The target is an RNA 2',3'-cyclic phosphodiesterase from Intrasporangiaceae.

Target sequence: MRAFVAVLPPDAAVVDLDDFLEPRRDVEGPRWSPPGQWHVTLAFLADVPEYVVEPLVEAVGAAAARHPRSRLALAGGGCFPDVTSARLLWAGVDGGDALTPLAHGVRMACAHAGGAPDGGRFRPHLTLARFPRPVEASRWVRVLDTYRGPSWEAAEVVVVQSHLPRERGHRPRHDVLARLPLGAGGVSPPRPS

Starting nanobody (VHH), numbered sequentially along the chain: QVQLQESGGGLVQAGGSLRLSCAASEHTSSFFAIGWFRQAPGKEREFVAAIFFNEDLTYYADSVKGRFTISRDNAKRTQYLQMSSLKPEDTAVYYCAASERMSSLLRERSYGYWGQGTQVTVSS

Backbone model:
């Protein structure tokens, strides 16, 4: 099965960004991700054997419990692969640097359970839209650079099954398999003597 | 230090197929993208295709779209360029490259890691 582990923005953050995008959404070009599917991916798994799913959820839960909660906000944005020829538009994540140890721990947990997570660099972002044909996206990036949303405490990670559409142009379906708490708030590191 | 090595080049007749491979010498979690570039005799090096980690996204130059497919095998630390319906115009040295950057990924200057290149020759 196709799966990912993610942090989900709360309803308040989703509504704020959706309201910001609303007057700009009704244009030709972008294929917008539904706000109900918005997420910040920590680990992506293209193919997980069904018998691995329960051990994977357990391992991710153990990893999540060892990592502190962190404060995030959606802010700014960018695109891939290039502003002059973009295929994907994303929102930035203020505070997302704090997710890097969590993402690494989650990816290792997935690998030890028998998953095969993507090994690329963790770069916190939230995918907003895809473009069927590459577009010049500098206007979109400038618009997103003006956006700053409400902050929230990331208190859990989710394991999501993604079902690819059978027909071209349709959206994947997402099923949440587990919600796994992060640890209690972190303790400050000891000061050097 | 990470080294990239291409393989799979050779001589093929027009309409034929080849699969190029790009292997990394060691595991690295620092790459955001793997790209393929090519350089024909007397021409500047040009972008061919790229694959991006964690986004399930690929991008192709117009001249190869529909004929070439880029893919990866994470367990083997290897990326592939499957080339089909080859034309004499595809004759070039093909380079794999890797980038740690999230932007300007169609430009060769954004790629800090390069293989030595593999020759592909398509005869008519």
């Amino acid at each position: 099965m196709r799966a990912f582990v993610a942090v989900l923005p709360p309803d308040a953050a989703v509504v704020d960004l959706d309201d910001f995008l609303e007057p700009r959404r009704d244009v030709e070009g972008p294929r917008w991700s539904p706000p109900g599917q918005w997420h910040v991916t920590l680990a992506f798994l293209a193919d997980v054997p069904e018998y691995v799913v329960e051990p994977l959820v357990e391992a991710v839960g153990a990893a999540a419990a060892r990592h502190p909660r962190s404060r995030l906000a959606l802010a700014g944005g960018g695109c891939f692969p290039d502003v002059t020829s973009a295929r994907l538009l994303w929102a930035g994540v203020d505070g997302g640097d704090a997710l890097t140890p969590l993402a690494h721990g989650v990816r290792m947990a997935c690998a030890h359970a028998g998953g095969a997570p993507d090994g690329g660099r963790f770069r916190p972002h939230l995918t907003l839209a895809r473009f069927p044909r590459p577009v010049e996206a500098s206007r979109w990036v400038r618009v997103l650079d003006t956006y700053r949303g409400p902050s929230w405490e990331a208190a859990e990670v989710v394991v999501v099954q993604s079902h690819l559409p059978r027909e071209r142009g349709h959206r994947p379906r997402h099923d949440v398999l587990a919600r796994l708490p992060l640890g209690a708030g972190g303790v400050s590191p000891p000061r050097p003597s | 230090q990470v080294q990239l090595q291409e393989s799979g080049g050779g001589l093929v007749q027009a309409g034929g197929s080849l699969r190029l491979s790009c292997a990394a010498s060691e595991h690295t979690s620092s790459f955001f993208a793997i790209g393929w570039f090519r350089q024909a005799p007397g021409k500047e090096r040009e972008f061919v295709a790229a694959i991006f980690f964690n986004e399930d996204l690929t991008y192709y130059a117009d001249s190869v779209k529909g004929r070439f497919t880029i893919s990866r095998d994470n367990a083997k630390r290897t990326q592939y360029l499957q080339m089909s319906s080859l034309k004499p115009e595809d004759t070039a040295v093909y380079y794999c490259a890797a980038s740690e950057r999230m932007s300007s990924l169609l430009r060769e200057r954004s790629y800090g890691y390069w293989g030595q290149g593999t020759q592909v020759t398509v005869s008519s």

All structures and binding effects described here are inferred by computation rather than measured.

## Candidate 1: positions 28, 52 and 103

Each of the binder's CDRs takes a mutation: T to D at position 28 in CDR1, F to M at position 52 in CDR2, and S to G at position 103 in CDR3. Beforehand, T28 grazes the target's G119, while F52 rests on the target's P81 and S103 just reaches that same proline. Together, the mutations may render the binder more potent than the starting design, by prediction, and all three carry forward as the baseline.

D28 and G103 make backbone-to-backbone hydrogen bonds with the target's G120 and P81, respectively. M52 lies against the target's F80, and the binder's F32 picks up contact with P81. Better backbone pairing may outweigh some contacts lost by the binder's N54 and E55, but no single mutation can take the credit.

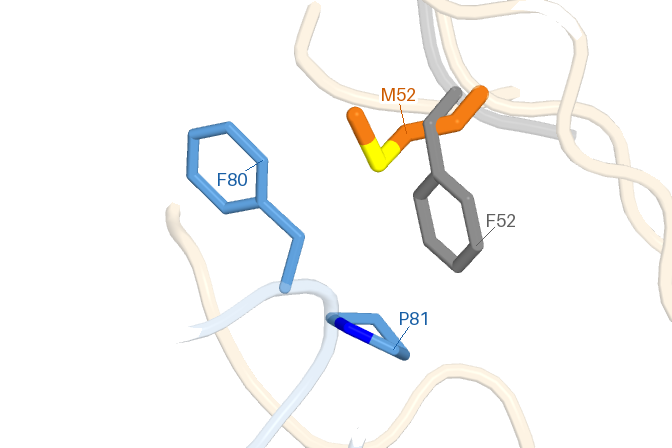
F to M at position 52 beside target F80 and P81, with the old side chain gray, the new one orange and target residues blue. Each close-up shows one of several predicted models, with close polar atoms joined by dashes; the text counts only contacts that most of the models share.

## Candidate 2: position 53

Next comes F to E at position 53 in CDR2, where the ring lies across G119 and G120 in a target loop. Grafting this onto the baseline is predicted to loosen its grip severely, and F53 stays.

The variant has no reliable bound arrangement from which to read contacts. Glycines leave their peptide backbone open to a flat ring, so the likely trouble is exchanging that ring for a flexible, charged group that prefers water.

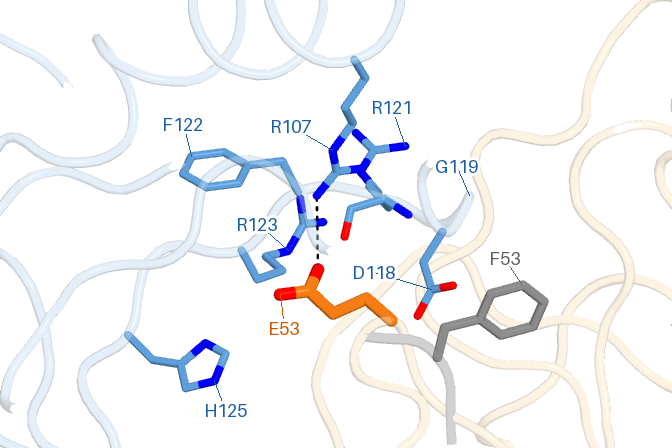
F to E at position 53, with target residues including D118, G119, R121 and R123.

## Candidate 3: position 55

The mutation is E to R at position 55 in CDR2. The glutamate touches the target's L88, hydrogen bonds to its H125 and forms a salt bridge with its R130. This variant is expected to bind far less tightly than the baseline and is set aside.

It cannot be placed on the target with confidence. Charge repulsion is a natural explanation, since the old arrangement would put the new arginine beside the target's R130.

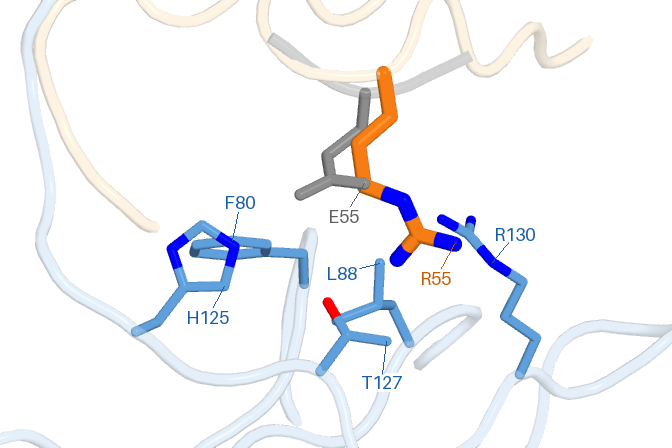
E to R at position 55, laid onto the baseline pose near target L88, H125 and R130.

## Candidate 4: positions 30, 31 and 32

CDR1 receives S to R at position 30, F to W at position 31 and F to N at position 32. S30 skims the target's G120 and R121, F31 pairs its backbone with that of R121, and F32 nestles against the target's F80, P81 and R123. The prediction is that these mutations render the binder much less potent than the baseline, so none is kept.

No dependable complex emerges. I would suspect the loss of the F32 ring, whose surface a small polar amide cannot replace, although the bulkier residues at 30 and 31 could also be responsible.

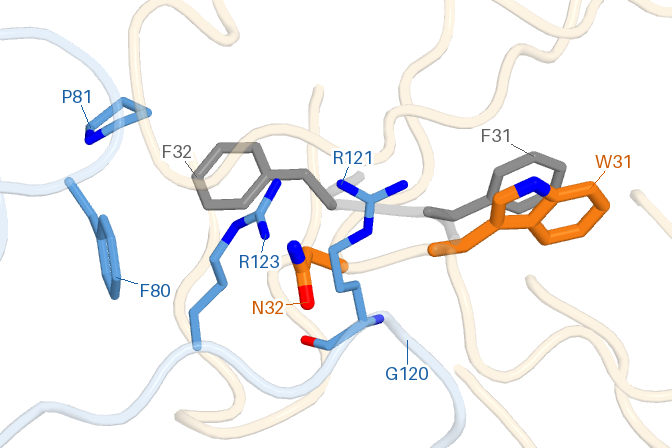
F to N at position 32 and F to W at position 31, with target F80, P81, G120, R121 and R123.

## Candidate 5: position 59

Here we have Y to W at position 59, a CDR2 site where the tyrosine leans on the target's P81 and R87. Adding it to the baseline improves the predicted grip, and W59 is carried forward.

The tryptophan has the same partners. Its broader ring may cover the proline and arginine more effectively, though the contacts alone do not explain the gain.

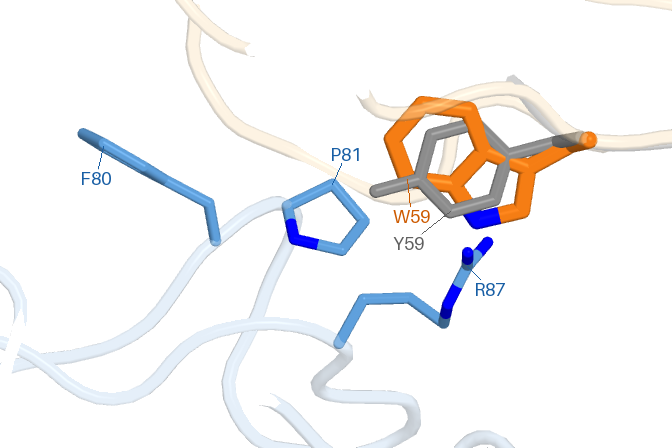
Y to W at position 59, with target F80, P81 and R87.

## Candidate 6: position 103

In CDR3, G to K at position 103 replaces the glycine whose backbone hydrogen bonds to that of the target's P81. The variant is computed to bind much less tightly than the baseline, and G103 remains.

The lysine only brushes the target's P81 and D82, and the backbone bond is gone. The binder's S104 gains a hydrogen bond to D82, but its F32 leaves P81 and its E100 loses a bond to the target's R123. Glycine probably permits a close approach of this loop that a side chain disturbs.

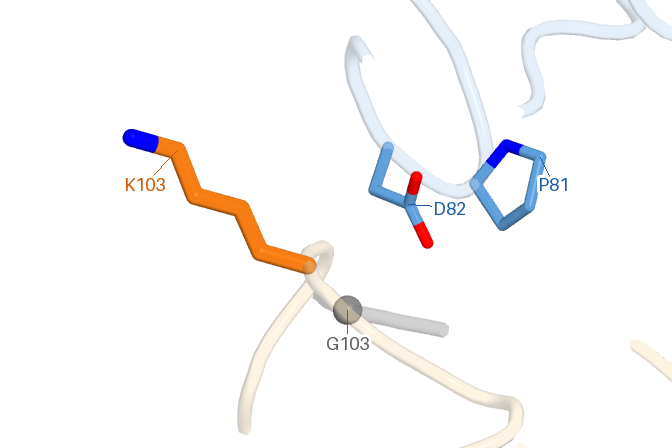
G to K at position 103, with target P81 and D82.

## Candidate 7: positions 53, 56 and 104

This candidate combines F to W at position 53 and D to E at position 56, both in CDR2, with S to D at position 104 in CDR3. F53 covers the target's G119 and G120, D56 forms a salt bridge with the target's R2, and S104 lightly touches the target's D82. As modelled, the set renders the binder far less potent than the baseline, and it is dropped.

Locally, the contacts look reasonable. W53 still covers both glycines and hydrogen bonds to the G119 backbone, while E56 keeps the salt bridge and reaches the target's F44. However, D104 brings negative charge near D82, and the binder again loses the contacts of F32 with target P81 and E100 with target R123. Repulsion or added bulk may shift the fit, but the effects cannot be separated.

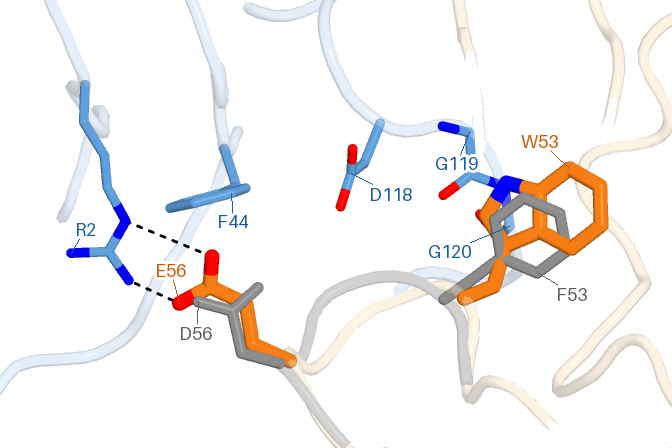
F to W at position 53 and D to E at position 56, with target R2, F44, D118, G119 and G120.

## Candidate 8: position 52

M to R at position 52 changes the CDR2 residue that sits against F80 on a target strand. Grafting it onto the baseline greatly loosens the predicted grip, so M52 is retained.

The bound arrangement is too uncertain to interpret. Arginine would plausibly bury a charge against a hydrophobic ring, with the target's own R123 nearby.

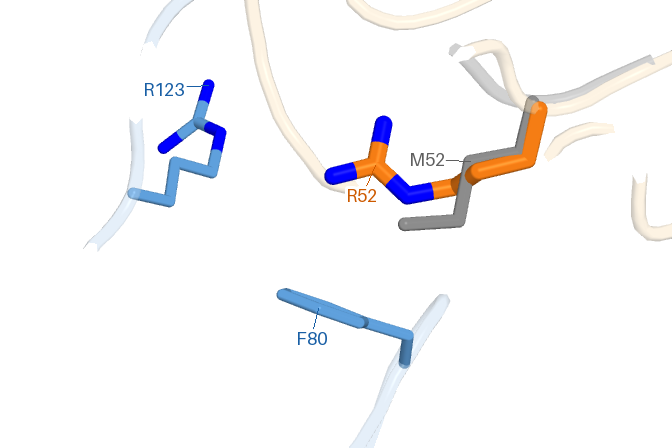
M to R at position 52, laid onto the baseline pose beside target F80 and R123.

## Candidate 9: positions 32, 57 and 104

The mutations are F to V at position 32, L to A at position 57 and S to N at position 104, one in each CDR. F32 contacts the target's F80, P81 and R123, L57 lies along its R87 and L88, and S104 grazes its D82. This variant is predicted to bind far less tightly than the baseline and goes no further.

There is no trustworthy placement to inspect. Shrinking both F32 and L57 probably strips away hydrophobic packing, though neither is tested alone and N104 may contribute.

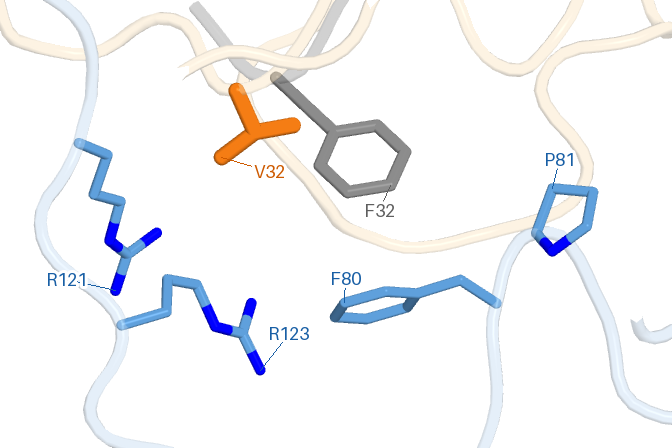
F to V at position 32, with target F80, P81, R121 and R123.

## Candidate 10: position 102

M to Q at position 102 alters a CDR3 side chain resting on the target's F80. This is expected to render the binder more potent than the baseline, and Q102 is carried forward.

Glutamine preserves the F80 contact and adds a hydrogen bond to the backbone of the target's C79. The binder's N54 also regains a bond to the backbone of target R121. The likely advantage is a side chain of similar reach whose polar tip can engage an accessible peptide group on the strand.

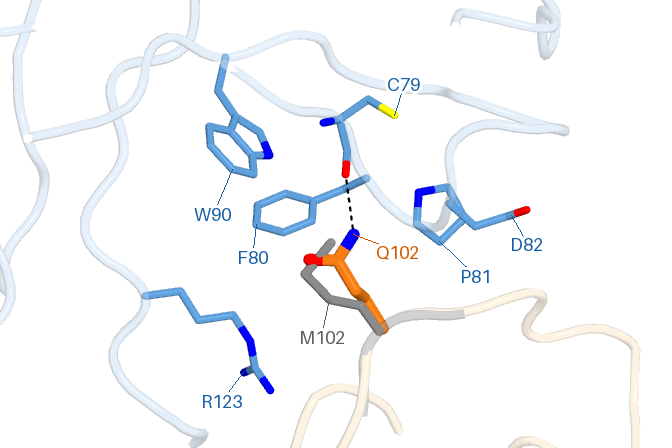
M to Q at position 102, with target residues including C79, F80, P81 and W90.

## Candidate 11: position 53

F to N at position 53 puts a small amide in place of the ring over the target's G119 and G120. Introducing it loosens the baseline's computed grip, and F53 stays.

N53 touches G119 but not G120. The binder's S29, F31 and N54 all lose hydrogen bonds to the backbone of target R121, although its N74 gains one to target A116. The ring may therefore help hold this target loop in register with CDR1 and CDR2.

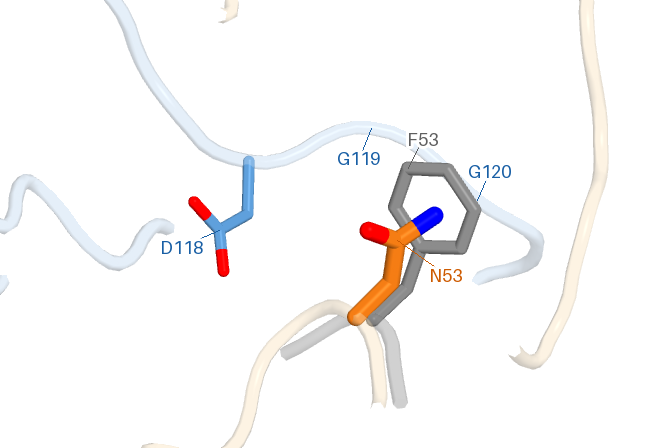
F to N at position 53, with target D118, G119 and G120.

## Candidate 12: position 59

W to Y at position 59 restores the starting residue where tryptophan meets the target's P81 and R87. The variant is modelled as binding less tightly than the baseline, so W59 is kept.

Tyrosine retains both partners and also reaches the target's P134, while the binder's Q102 gains contacts with P81. These additions do not account for the result. Still, tryptophan is preferred with either M or Q at position 102, which suggests that its larger face fits better.

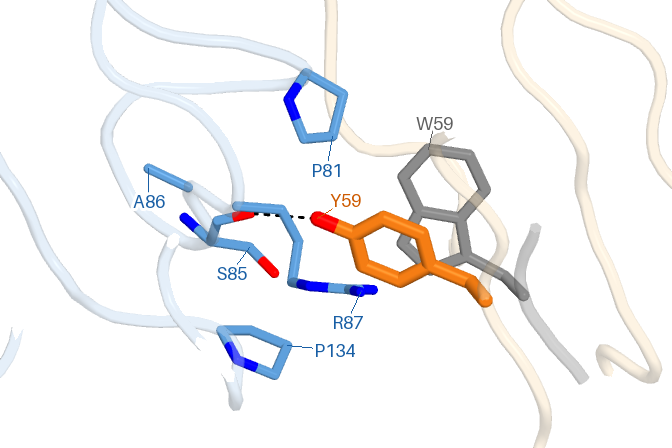
W to Y at position 59, with target residues including P81, R87 and P134.

## Candidate 13: position 53

With F to I at position 53, a branched aliphatic residue replaces the ring lying on the target's G119 and G120. The mutation is predicted to leave the binder much less potent than the baseline and is not adopted.

I53 keeps only G119, and the binder's N54 loses its bond to target R121. New contacts from the binder's N74 and Q102 apparently do not compensate. Hydrophobicity alone seems insufficient, perhaps because a side chain branched so close to the backbone cannot lie flat on the glycines.

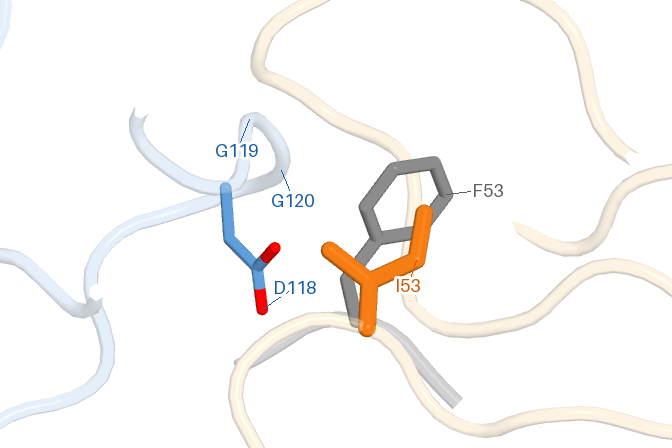
F to I at position 53, with target D118, G119 and G120.

## Candidate 14: position 55

E to K at position 55 replaces the glutamate that engages the target's L88, H125 and R130. Grafting it onto the baseline is expected to loosen the grip sharply, and E55 remains.

As with arginine, no convincing bound arrangement appears. The agreement between the two basic residues supports the inference that the target's R130 needs an opposite charge facing it.

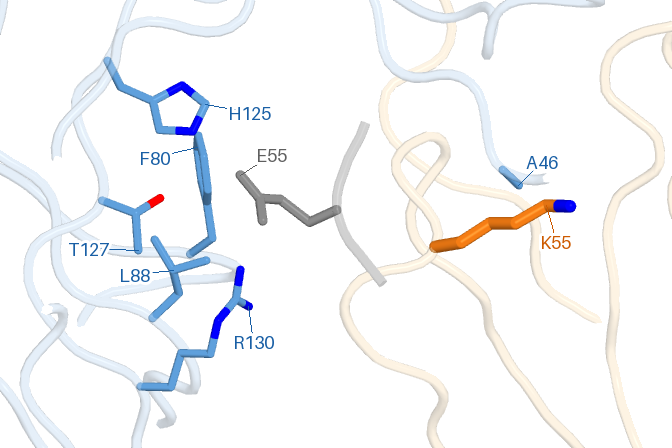
E to K at position 55, laid onto the baseline pose near target L88, H125, T127 and R130.

## Candidate 15: position 53

F to M at position 53 exchanges the ring on the target's G119 and G120 for an unbranched, nonpolar chain. This variant is computed to bind less tightly than the baseline, which keeps F53.

Methionine reaches both glycines, and the binder's Q102 adds a hydrogen bond to the backbone of target P81, but the bond from binder N54 to target R121 is lost. A flexible chain may adapt better than isoleucine while still lacking phenylalanine's flat face.

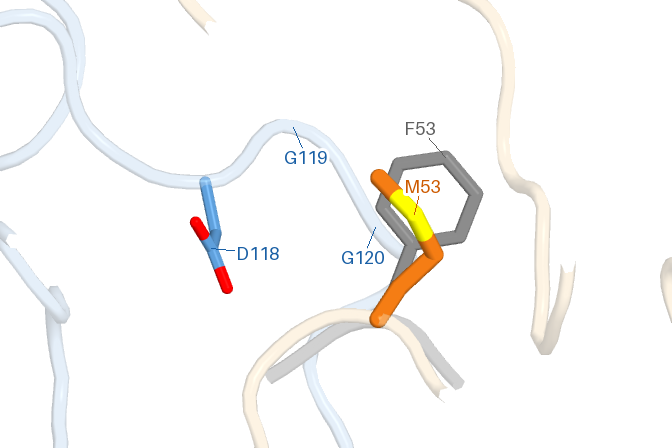
F to M at position 53, with target D118, G119 and G120.

## Candidate 16: position 55

E to D at position 55 shortens the acid that touches the target's L88, hydrogen bonds to H125 and pairs with R130. By prediction, this renders the binder less potent than the baseline, and E55 is retained.

D55 keeps the L88 and H125 contacts, but a backbone hydrogen bond to R130 replaces the salt bridge, and the binder's N54 loses its bond to target R121. The penalty is milder than for charge reversal, suggesting that charge matters most and that glutamate's extra methylene supplies the reach.

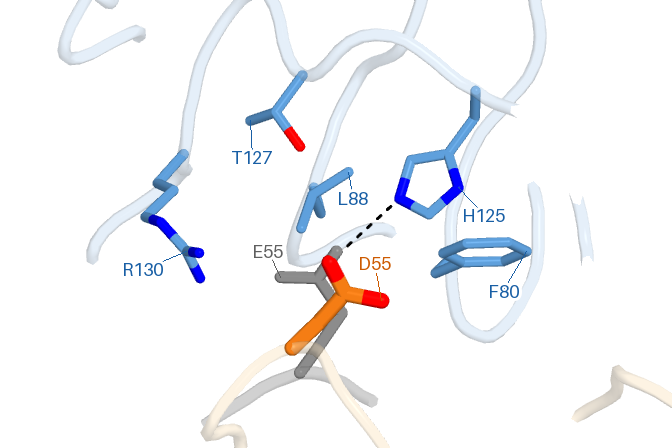
E to D at position 55, with target F80, L88, H125, T127 and R130.

## The best design and what the target wants

Candidate 10 is the best overall and is predicted to bind far better than the start. It carries T to D at position 28, F to M at position 52, Y to W at position 59, M to Q at position 102 and S to G at position 103.

Final sequence: QVQLQESGGGLVQAGGSLRLSCAASEHDSSFFAIGWFRQAPGKEREFVAAIMFNEDLTWYADSVKGRFTISRDNAKRTQYLQMSSLKPEDTAVYYCAASERQGSLLRERSYGYWGQGTQVTVSS

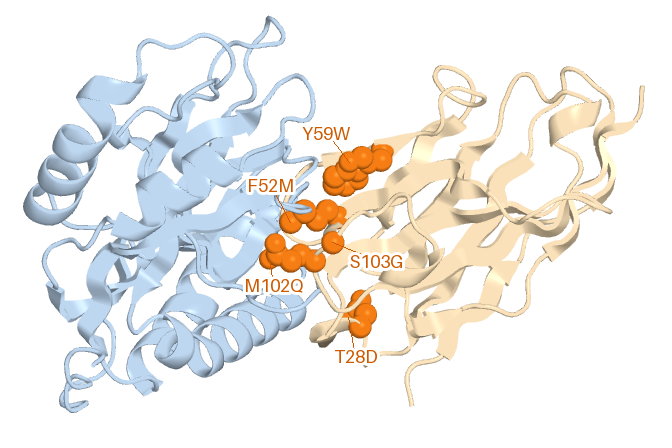
The final complex, with the target pale blue, the binder pale orange and side chains that differ from the start as orange spheres.

Around the target's F80, P81, R87 and L88, the predictions favor aromatic and nonpolar packing from the binder's F32, M52, L57 and W59, although the evidence for F32 and L57 comes from combined mutations. Alongside this patch, they favor a CDR3 that hydrogen bonds to the target's backbone, with glutamine at 102 and glycine at 103.

On the target's G119 and G120, the preferred residue at binder position 53 is phenylalanine, and opposite the target's H125 and R130 it is glutamate at 55. The modelled interface also retains salt bridges from binder D56 to target R2 and from framework R72 to target D118, along with CDR1 backbone bonds to target R121, though their contributions are not isolated.

The predictions argue against positive charge at binder positions 52 and 55, a shorter acid at 55, lysine at 103, and polar or aliphatic replacements for the ring at 53. Overall, they favor matching shape, charge and reach over simply adding contacts.